Nanobody design against ribosomal protein uL24

The target was bacterial uL24, a protein of the large ribosomal subunit. Its binding site combined strand residues with neighbouring loops and offered lysine and arginine side chains, small nonpolar surfaces and exposed backbone. All structures and outcomes described here were computed, and none was measured.

Target sequence: MQKIRRGDMVVILRGKDRGKKGKVLEVDPKTGRAKVEGLNLVKKHRRRTSKNPRPTIDSIPAPIPLSALALVSRKDGKGTRVRIEEKKDEQGRVRKVRVSVRTGEVFE

Starting nanobody: QVQLVESGGGLVQAEGSLRLSCLVSGDIFNFFFMGWYRQAPGKQREFVARIFWDDKIEYADSVRGRFTISKDNSKKTLYLQMGSLQPEDTAVYYCRLNGNGDYWGQGTQVTVSS

Predicted complex (target, then binder):
């Protein structure tokens, strides 16, 4: 179970974007990296197409190591480490949830 | 850089209403939440209401049902509609924006007389 998932709000822990937040767009478990909306932007030359007849330069998010990301607590807006816990529902089914080690907050 | 300017405070009688505004200047990218906090004399600043990037809203229990937070993106303004005001709501009210930084306004005084 990955601690960082698509759709999570995360904060960057190091580098030029340290302290900035963004939504996770995708996670690549093979490389242990994620793309985060608006962060680690690099310039990319866009190829000529029928919809874009002139080359352009776009800013796109480049992958960021998962070790450089933390989930953001809704309670204080700061990054948090999480642990994986098992929870039973009323029907006795077990599911894994991410729980903040600092706030006890559950991330589903 | 981001600046926050609150307005709409003042003196109001108990059971009255006020609407606070917070004008946000600058570019706002990837904000996590915007909200209102208040500080009464001799007390710590306390949470009042906030709205998250995914439009979820939270209220402090003491104001739930009486206050309404909202925003108008075209006007870059955060609002707090305060109804059924009581003397214990007397405080300086601060606008906060948490995102790629943590920004606070200078505050606006709300005084509720009995």
């Amino acid at each position: 179970m990955q601690k960082i998932r698509r759709g999570d709000m995360v904060v960057i822990l190091r580098g030029k974007d340290r302290g900035k937040k963004g939504k996770v767009l995708e996670v690549d478990p093979k490389t242990g990296r994620a793309k985060v909306e608006g962060l680690n932007l690099v310039k990319k030359h866009r190829r000529r197409t029928s919809k874009n007849p002139r080359p352009t330069i776009d800013s796109i998010p480049a992958p960021i190591p998962l070790s450089a990301l933390a989930l953001v607590s809704r309670k204080d807006g700061k990054g948090t480490r999480v642990r994986i816990e098992e929870k039973k529902d009323e029907q006795g089914r077990v599911r894994k949830v991410r729980v903040s080690v600092r706030t006890g907050e559950v991330f589903e | 850089q981001v600046q926050l300017v609150e307005s709409g405070g003042g003196l109001v009688q108990a059971e009255g209403s006020l609407r606070l505004s917070c004008l946000v200047s600058g570019d706002i990218f990837n904000f996590f939440f915007m909200g209102w906090y208040r500080q009464a004399p001799g007390k710590q600043r306390e949470f009042v209401a906030r709205i998250f990037w995914d439009d979820k809203i939270e209220y402090a229990d003491s104001v739930r049902g009486r206050f309404t937070i909202s925003k108008d993106n075209s006007k870059k303004t955060l609002y707090l509609q305060m109804g059924s005001l009581q003397p214990e709501d007397t405080a300086v009210y601060y606008c906060r924006l948490n995102g790629n930084g943590d920004y606070w306004g200078q505050g606006t005084q709300v005084t509720v007389s009995s």

Numbering runs sequentially along each chain, without an antibody scheme. On the target, the site comprised G7–M9, G19–K23 and V72 in strands, and E37, G38, S73, R74 and G77 in loops. The starting nanobody reached the area around target M9 and V72 with CDR1, R74 with CDR2, and K20 and K21 with CDR3. Every swap was made in the binder, on the best design so far, and judged against that design.

Candidate 1. The F32→R and D54→E variant showed greatly reduced predicted binding. In CDR1, F32 had rested against target M9, K21, V72, S73, R74 and G77, while D54 in CDR2 had formed a salt bridge with target R74. The variant could not be placed reliably on the target. Arginine may have suited that partly greasy, partly positive patch poorly, and glutamate lengthened the acidic side chain, but the two effects could not be separated.

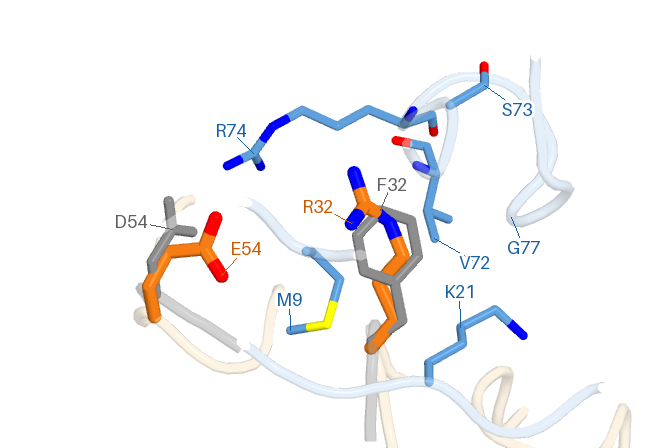
F32→R and D54→E are laid onto the earlier pose near target M9, K21, V72 and R74, with old side chains gray, new ones orange and target residues blue. The close-ups each come from a single predicted structure, whose polar contacts are dashed; a bond that most other predictions lack is treated as absent in the text.

Candidate 2. Predicted affinity following F33→D in CDR1 turned out far lower. F33 had only grazed target G77, and the aspartate variant had no dependable pose. So faint a contact did not explain the loss, though the ring may have supported the binder's own loops.

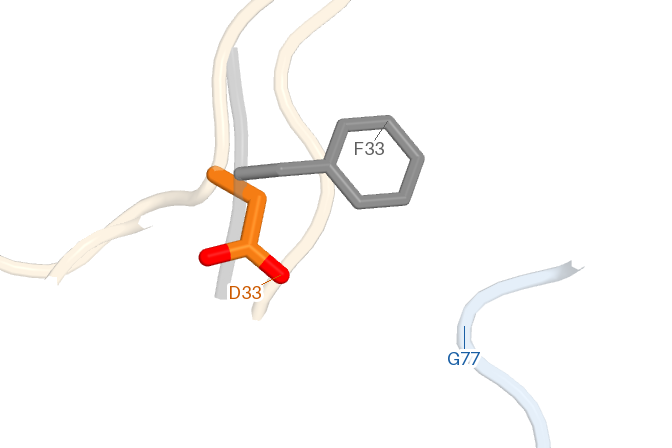
F33→D is overlaid on the earlier pose beside target G77.

Candidate 3. Together, R50→G and D54→E in CDR2 amounted to a large loss for predicted binding. R50 had hydrogen-bonded to the backbone of target R74, whose side chain paired with D54. Glycine had no side chain to make that bond, and the binding mode became uncertain. Glutamate again came with another swap, so its own effect remained unknown.

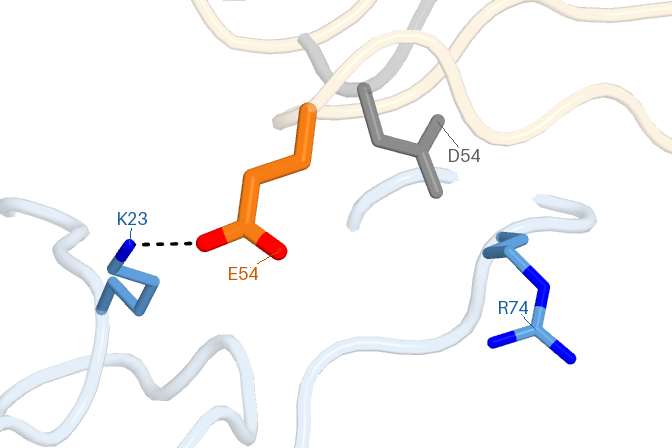
D54→E is shown with target K23 and R74.

Candidate 4. The variant carrying F32→W and G99→S showed much weaker predicted binding. F32 had covered the target patch around M9 and V72, and the backbone of G99 in CDR3 had hydrogen-bonded to target K21. No convincing arrangement emerged for the variant. The larger ring could have crowded the patch, or serine could have restricted a backbone shape open to glycine.

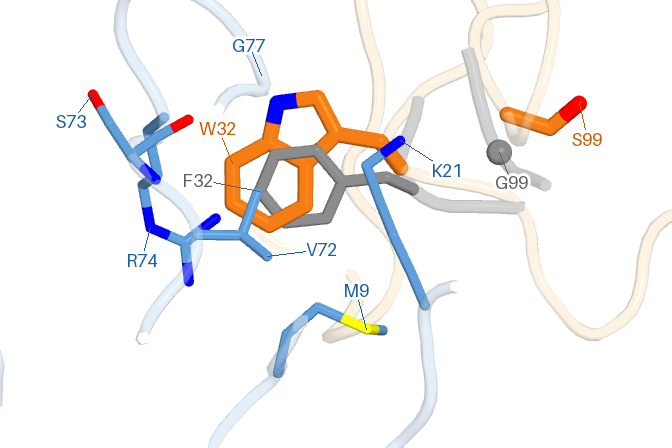
F32→W and G99→S are shown with target M9, K21, V72 and R74.

Candidate 5. After F52→L in CDR2, computed affinity came out lower. F52 had lain against target R74, whereas the leucine variant could not be positioned with confidence. An aromatic face can pair favorably with arginine's flat, charged end, so leucine's hydrophobicity alone was probably a poor substitute.

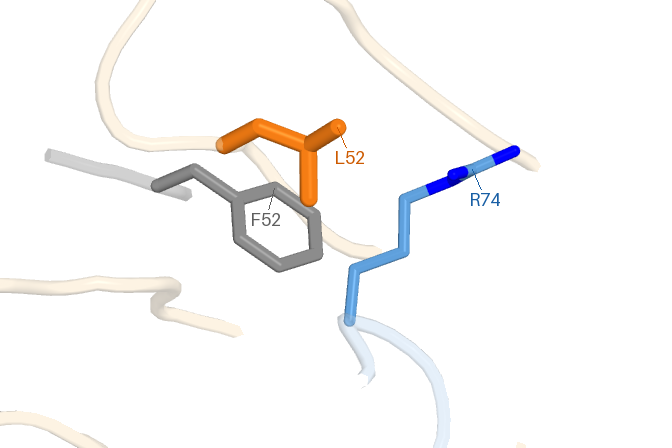
F52→L is shown beside target R74.

Candidate 6. In the predictions, F32→Y was a setback for binding. The swap added only a hydroxyl to the ring lying on target M9, K21 and V72, yet it left the pose uncertain. The patch may have lacked room for that group, or a partner to compensate for stripping away its water.

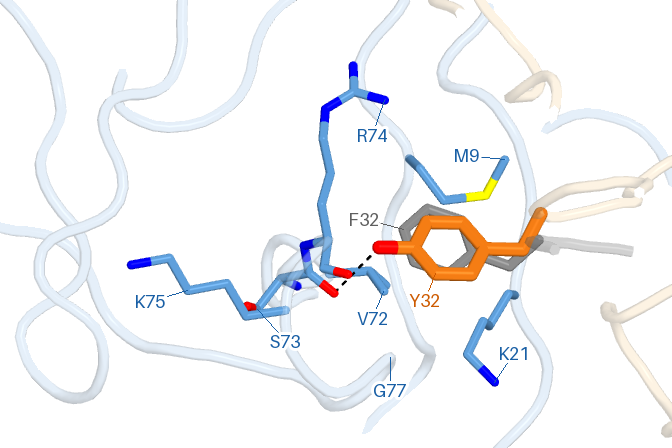
F32→Y is shown among target M9, K21, V72, S73 and R74.

Candidate 7. The D54→K variant showed sharply reduced predicted binding. It replaced the salt-bridge partner of target R74 with a positive charge, where binder K56 already sat close by, and no reliable pose remained. Turning attraction into repulsion was the likely cause.

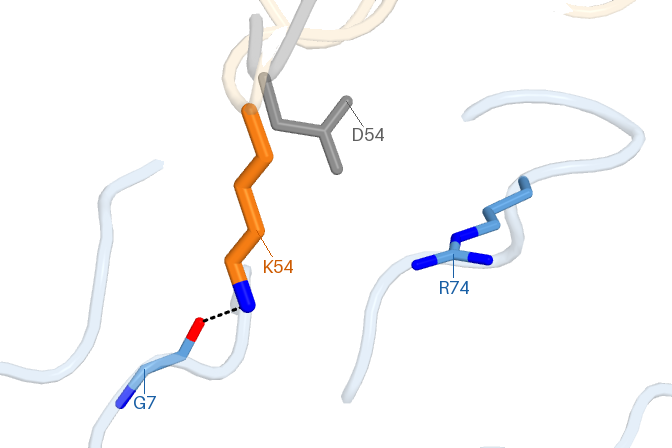
D54→K is shown with target G7 and R74.

Candidate 8. Modelled affinity following N98→D in CDR3 turned out higher. N98 had hydrogen-bonded to target K21, and D98 both packed against that lysine and formed a salt bridge with it. Adding a complementary charge with little change in shape plausibly explained the gain. The G99 bond to target K21 became a backbone-to-backbone one, and binder N30 settled against target E37, while F32 lost touch with target S73 and N100 with target K20. This became the best design so far, and D98 was carried forward.

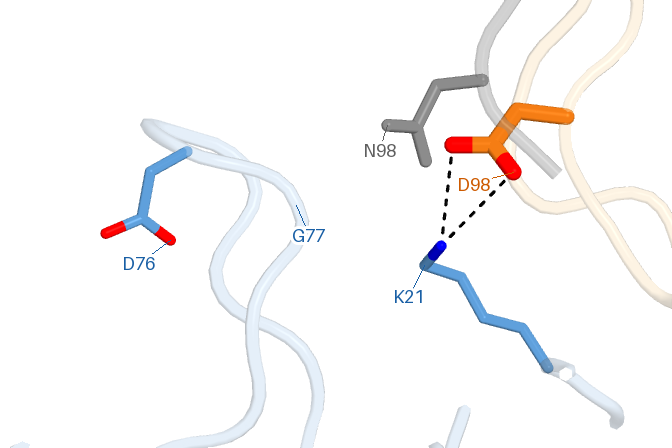
N98→D is shown with target K21, D76 and G77.

Candidate 9. By the computed comparison, F52→R was a severe loss for binding. It put a positive side chain where the ring had met target R74, and the variant had no well-defined placement. As with leucine, the aromatic face was gone, and repulsion may have made matters worse.

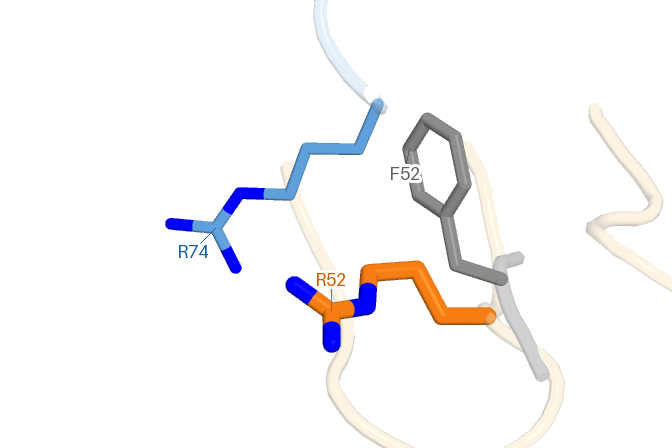
F52→R is shown next to target R74.

Candidate 10. The F32→Q variant showed far poorer predicted binding. Glutamine traded the ring's packing on target M9, K21, V72, R74 and G77 for a hydrogen bond to the backbone of target S73. Binder W53 gained a bond to the backbone of target G7, but D98 lost its packing and salt bridge with target K21, and G99 lost its backbone pairing there. The new polar bonds apparently could not make up for these losses, including the nonpolar cover at position 32.

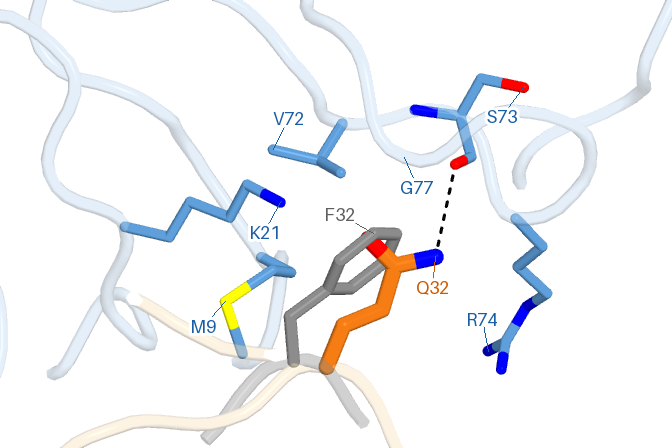
F32→Q is shown with target M9, K21, V72, S73 and R74.

Candidate 11. With N100→D in CDR3, predicted affinity was lower. N100 had made a backbone-to-backbone hydrogen bond with target K21, whereas D100 kept no consistent target contact. The G99 backbone pairing and D98 packing at that lysine also went, as did N30 packing on target E37, although W53 gained a bond to the backbone of target G7. An acid might seem suited to the nearby lysines, but a second one so close to D98 may have disturbed the loop.

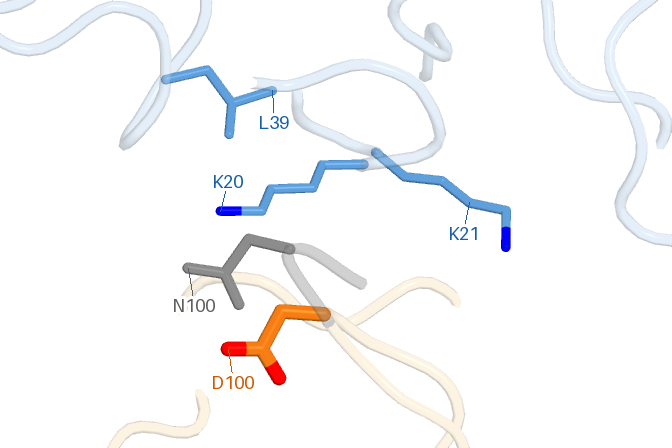
N100→D is shown with target K20, K21 and L39.

Candidate 12. The CDR1 pair N30→R and F32→E was a major loss for modelled binding. N30 had packed on target G22 and E37 and hydrogen-bonded to the E37 backbone, while F32 had covered the M9 and V72 patch. The variant yielded no trustworthy pose. A charge at position 32 fitted the poor showing of other polar residues there, but the bulkier R30 could also have contributed.

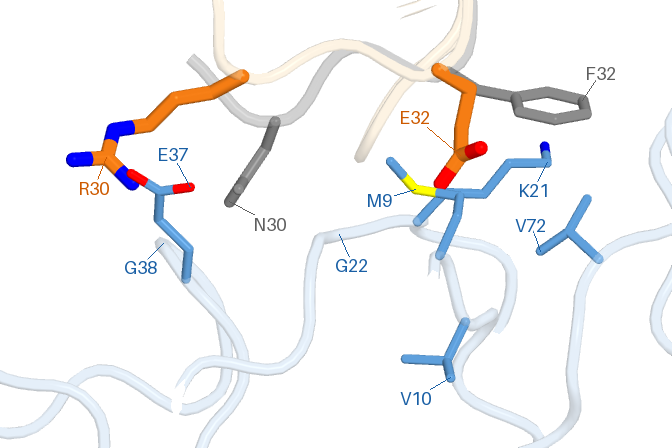
N30→R and F32→E are laid onto the earlier pose near target M9, K21, G22, E37 and V72.

Candidate 13. The variant with F29→V and M34→L, both in CDR1, showed improved predicted binding. F29 had packed on target G38, but V29 made no lasting target contact, and neither did M34 or L34. Binder F32 also stopped packing on target R74. These contacts did not explain the gain, and neither swap could be credited alone. Both were carried forward in what was now the best design so far.

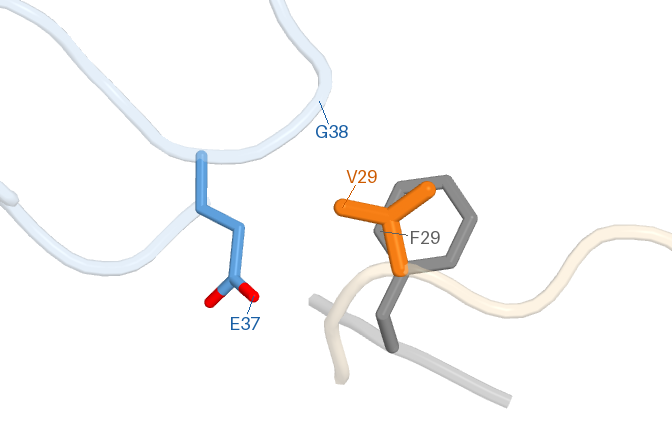
F29→V is shown near target E37 and G38.

Candidate 14. Computed affinity following I28→V in CDR1 was essentially unchanged. Neither side chain touched the target consistently, so removing a methyl group probably mattered little. Nearby, N30 exchanged packing on target E37 for a hydrogen bond to its backbone. The swap was not kept.

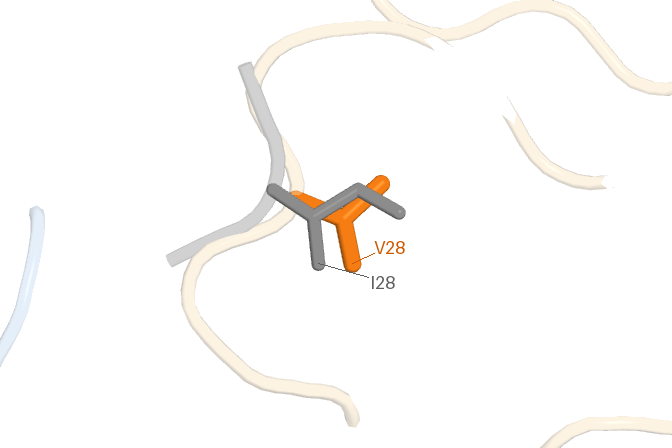
I28→V is shown with no target residue close enough to be drawn.

Candidate 15. For predicted binding, W53→M in CDR2 was a large step down. The tryptophan had packed against target M9 and R74, and with methionine the binding mode was unresolved. A thin, flexible chain probably could not replace a broad, rigid ring spanning a nonpolar side chain and an arginine.

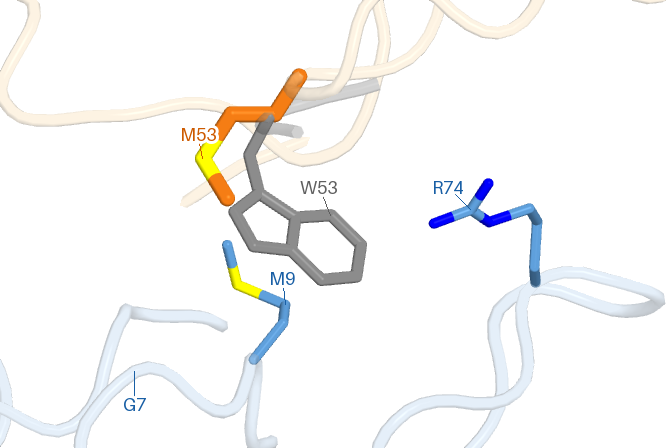
W53→M is shown with target G7, M9 and R74.

Candidate 16. The F31→Y variant showed about the same predicted binding. Both rings at this CDR1 position only brushed target M9, although N30 lost its packing on target E37. Unlike at position 32, an added hydroxyl was tolerated, presumably because it lay at the edge of the interface. F31 was retained.

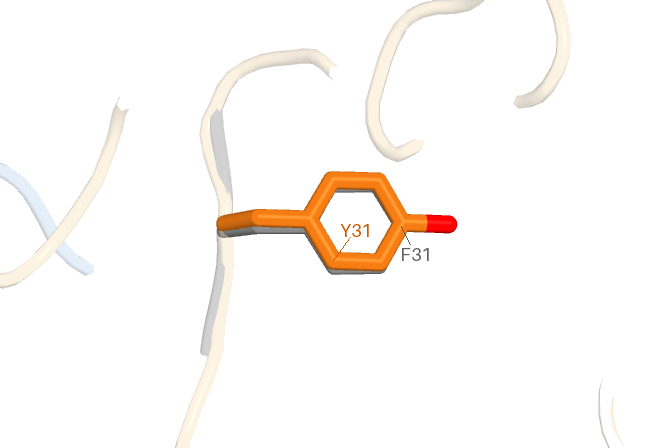
F31→Y is shown without any target residue in drawing range.

Candidate 17. Predicted affinity following F32→L turned out higher. Phenylalanine had packed on target M9, K21, V72 and G77, whereas leucine kept only V72. Binder N30 gained hydrogen bonds to the backbone of target K23 and E37, and W53 gained one to the backbone of target G7. D98 lost its packing and salt bridge with target K21, and G99 lost its backbone-to-backbone bond there. Glutamine had caused the same CDR3 losses with the opposite outcome, suggesting that a smaller side chain helped the loops settle only if it stayed nonpolar. The swap was kept.

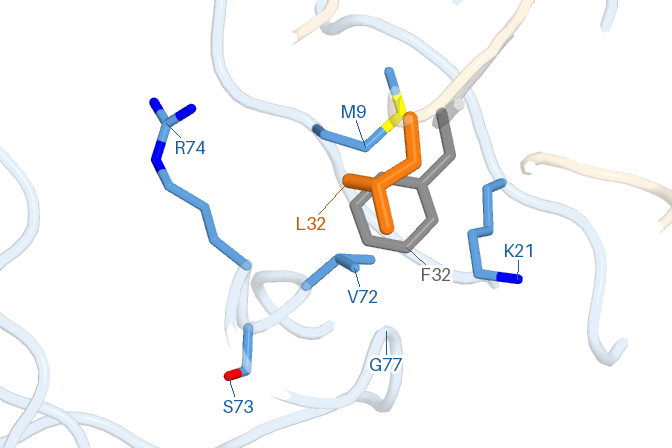
F32→L is shown with target M9, K21, V72, S73, R74 and G77.

Candidate 17 was the best design overall, carrying F29→V, F32→L, M34→L and N98→D. Its modelled interface was confident, and its predicted binding was far better than that of the starting nanobody.

Final nanobody: QVQLVESGGGLVQAEGSLRLSCLVSGDIVNFLFLGWYRQAPGKQREFVARIFWDDKIEYADSVRGRFTISKDNSKKTLYLQMGSLQPEDTAVYYCRLDGNGDYWGQGTQVTVSS

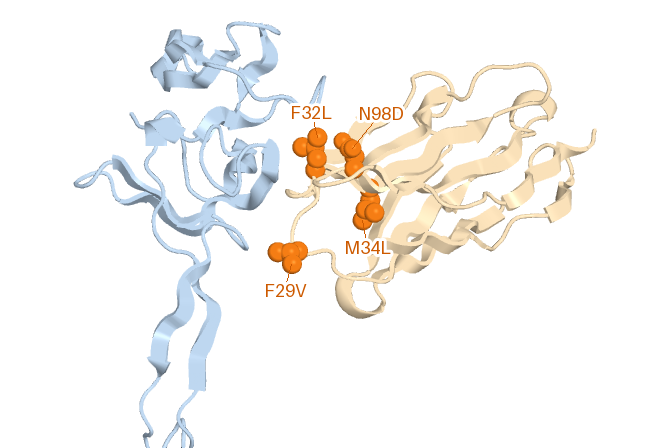
The whole final complex is shown with the target pale blue, the binder pale orange and the side chains that differ from the start as orange spheres.

Against this target, the predictions favored surrounding R74 with aromatic side chains at binder positions 52 and 53 and an aspartate at 54. In the final model, W53 also packed on target D8, M9 and K23 and bonded to the G7 backbone. Binder position 32 called for a nonpolar side chain no larger than phenylalanine, with leucine on target V72 the best of those tried.

The remaining contacts relied largely on small residues and backbone bonds. Binder N30 bonded to the backbone of target K23 and E37, V29 ended up against E37, and G99 and N100 held target K21, with N100 also touching K20. Aspartate at binder position 98 was favored when introduced, although its salt bridge was absent from the final model. The conservative swaps at positions 28 and 31 made little difference.

The predictions argued against positive charge at binder positions 52 and 54, loss of the rings at 52 and 53, and polar side chains at 32. They also disfavored aspartate at 33 or 100, so the target's many positive residues did not make an added acid helpful everywhere.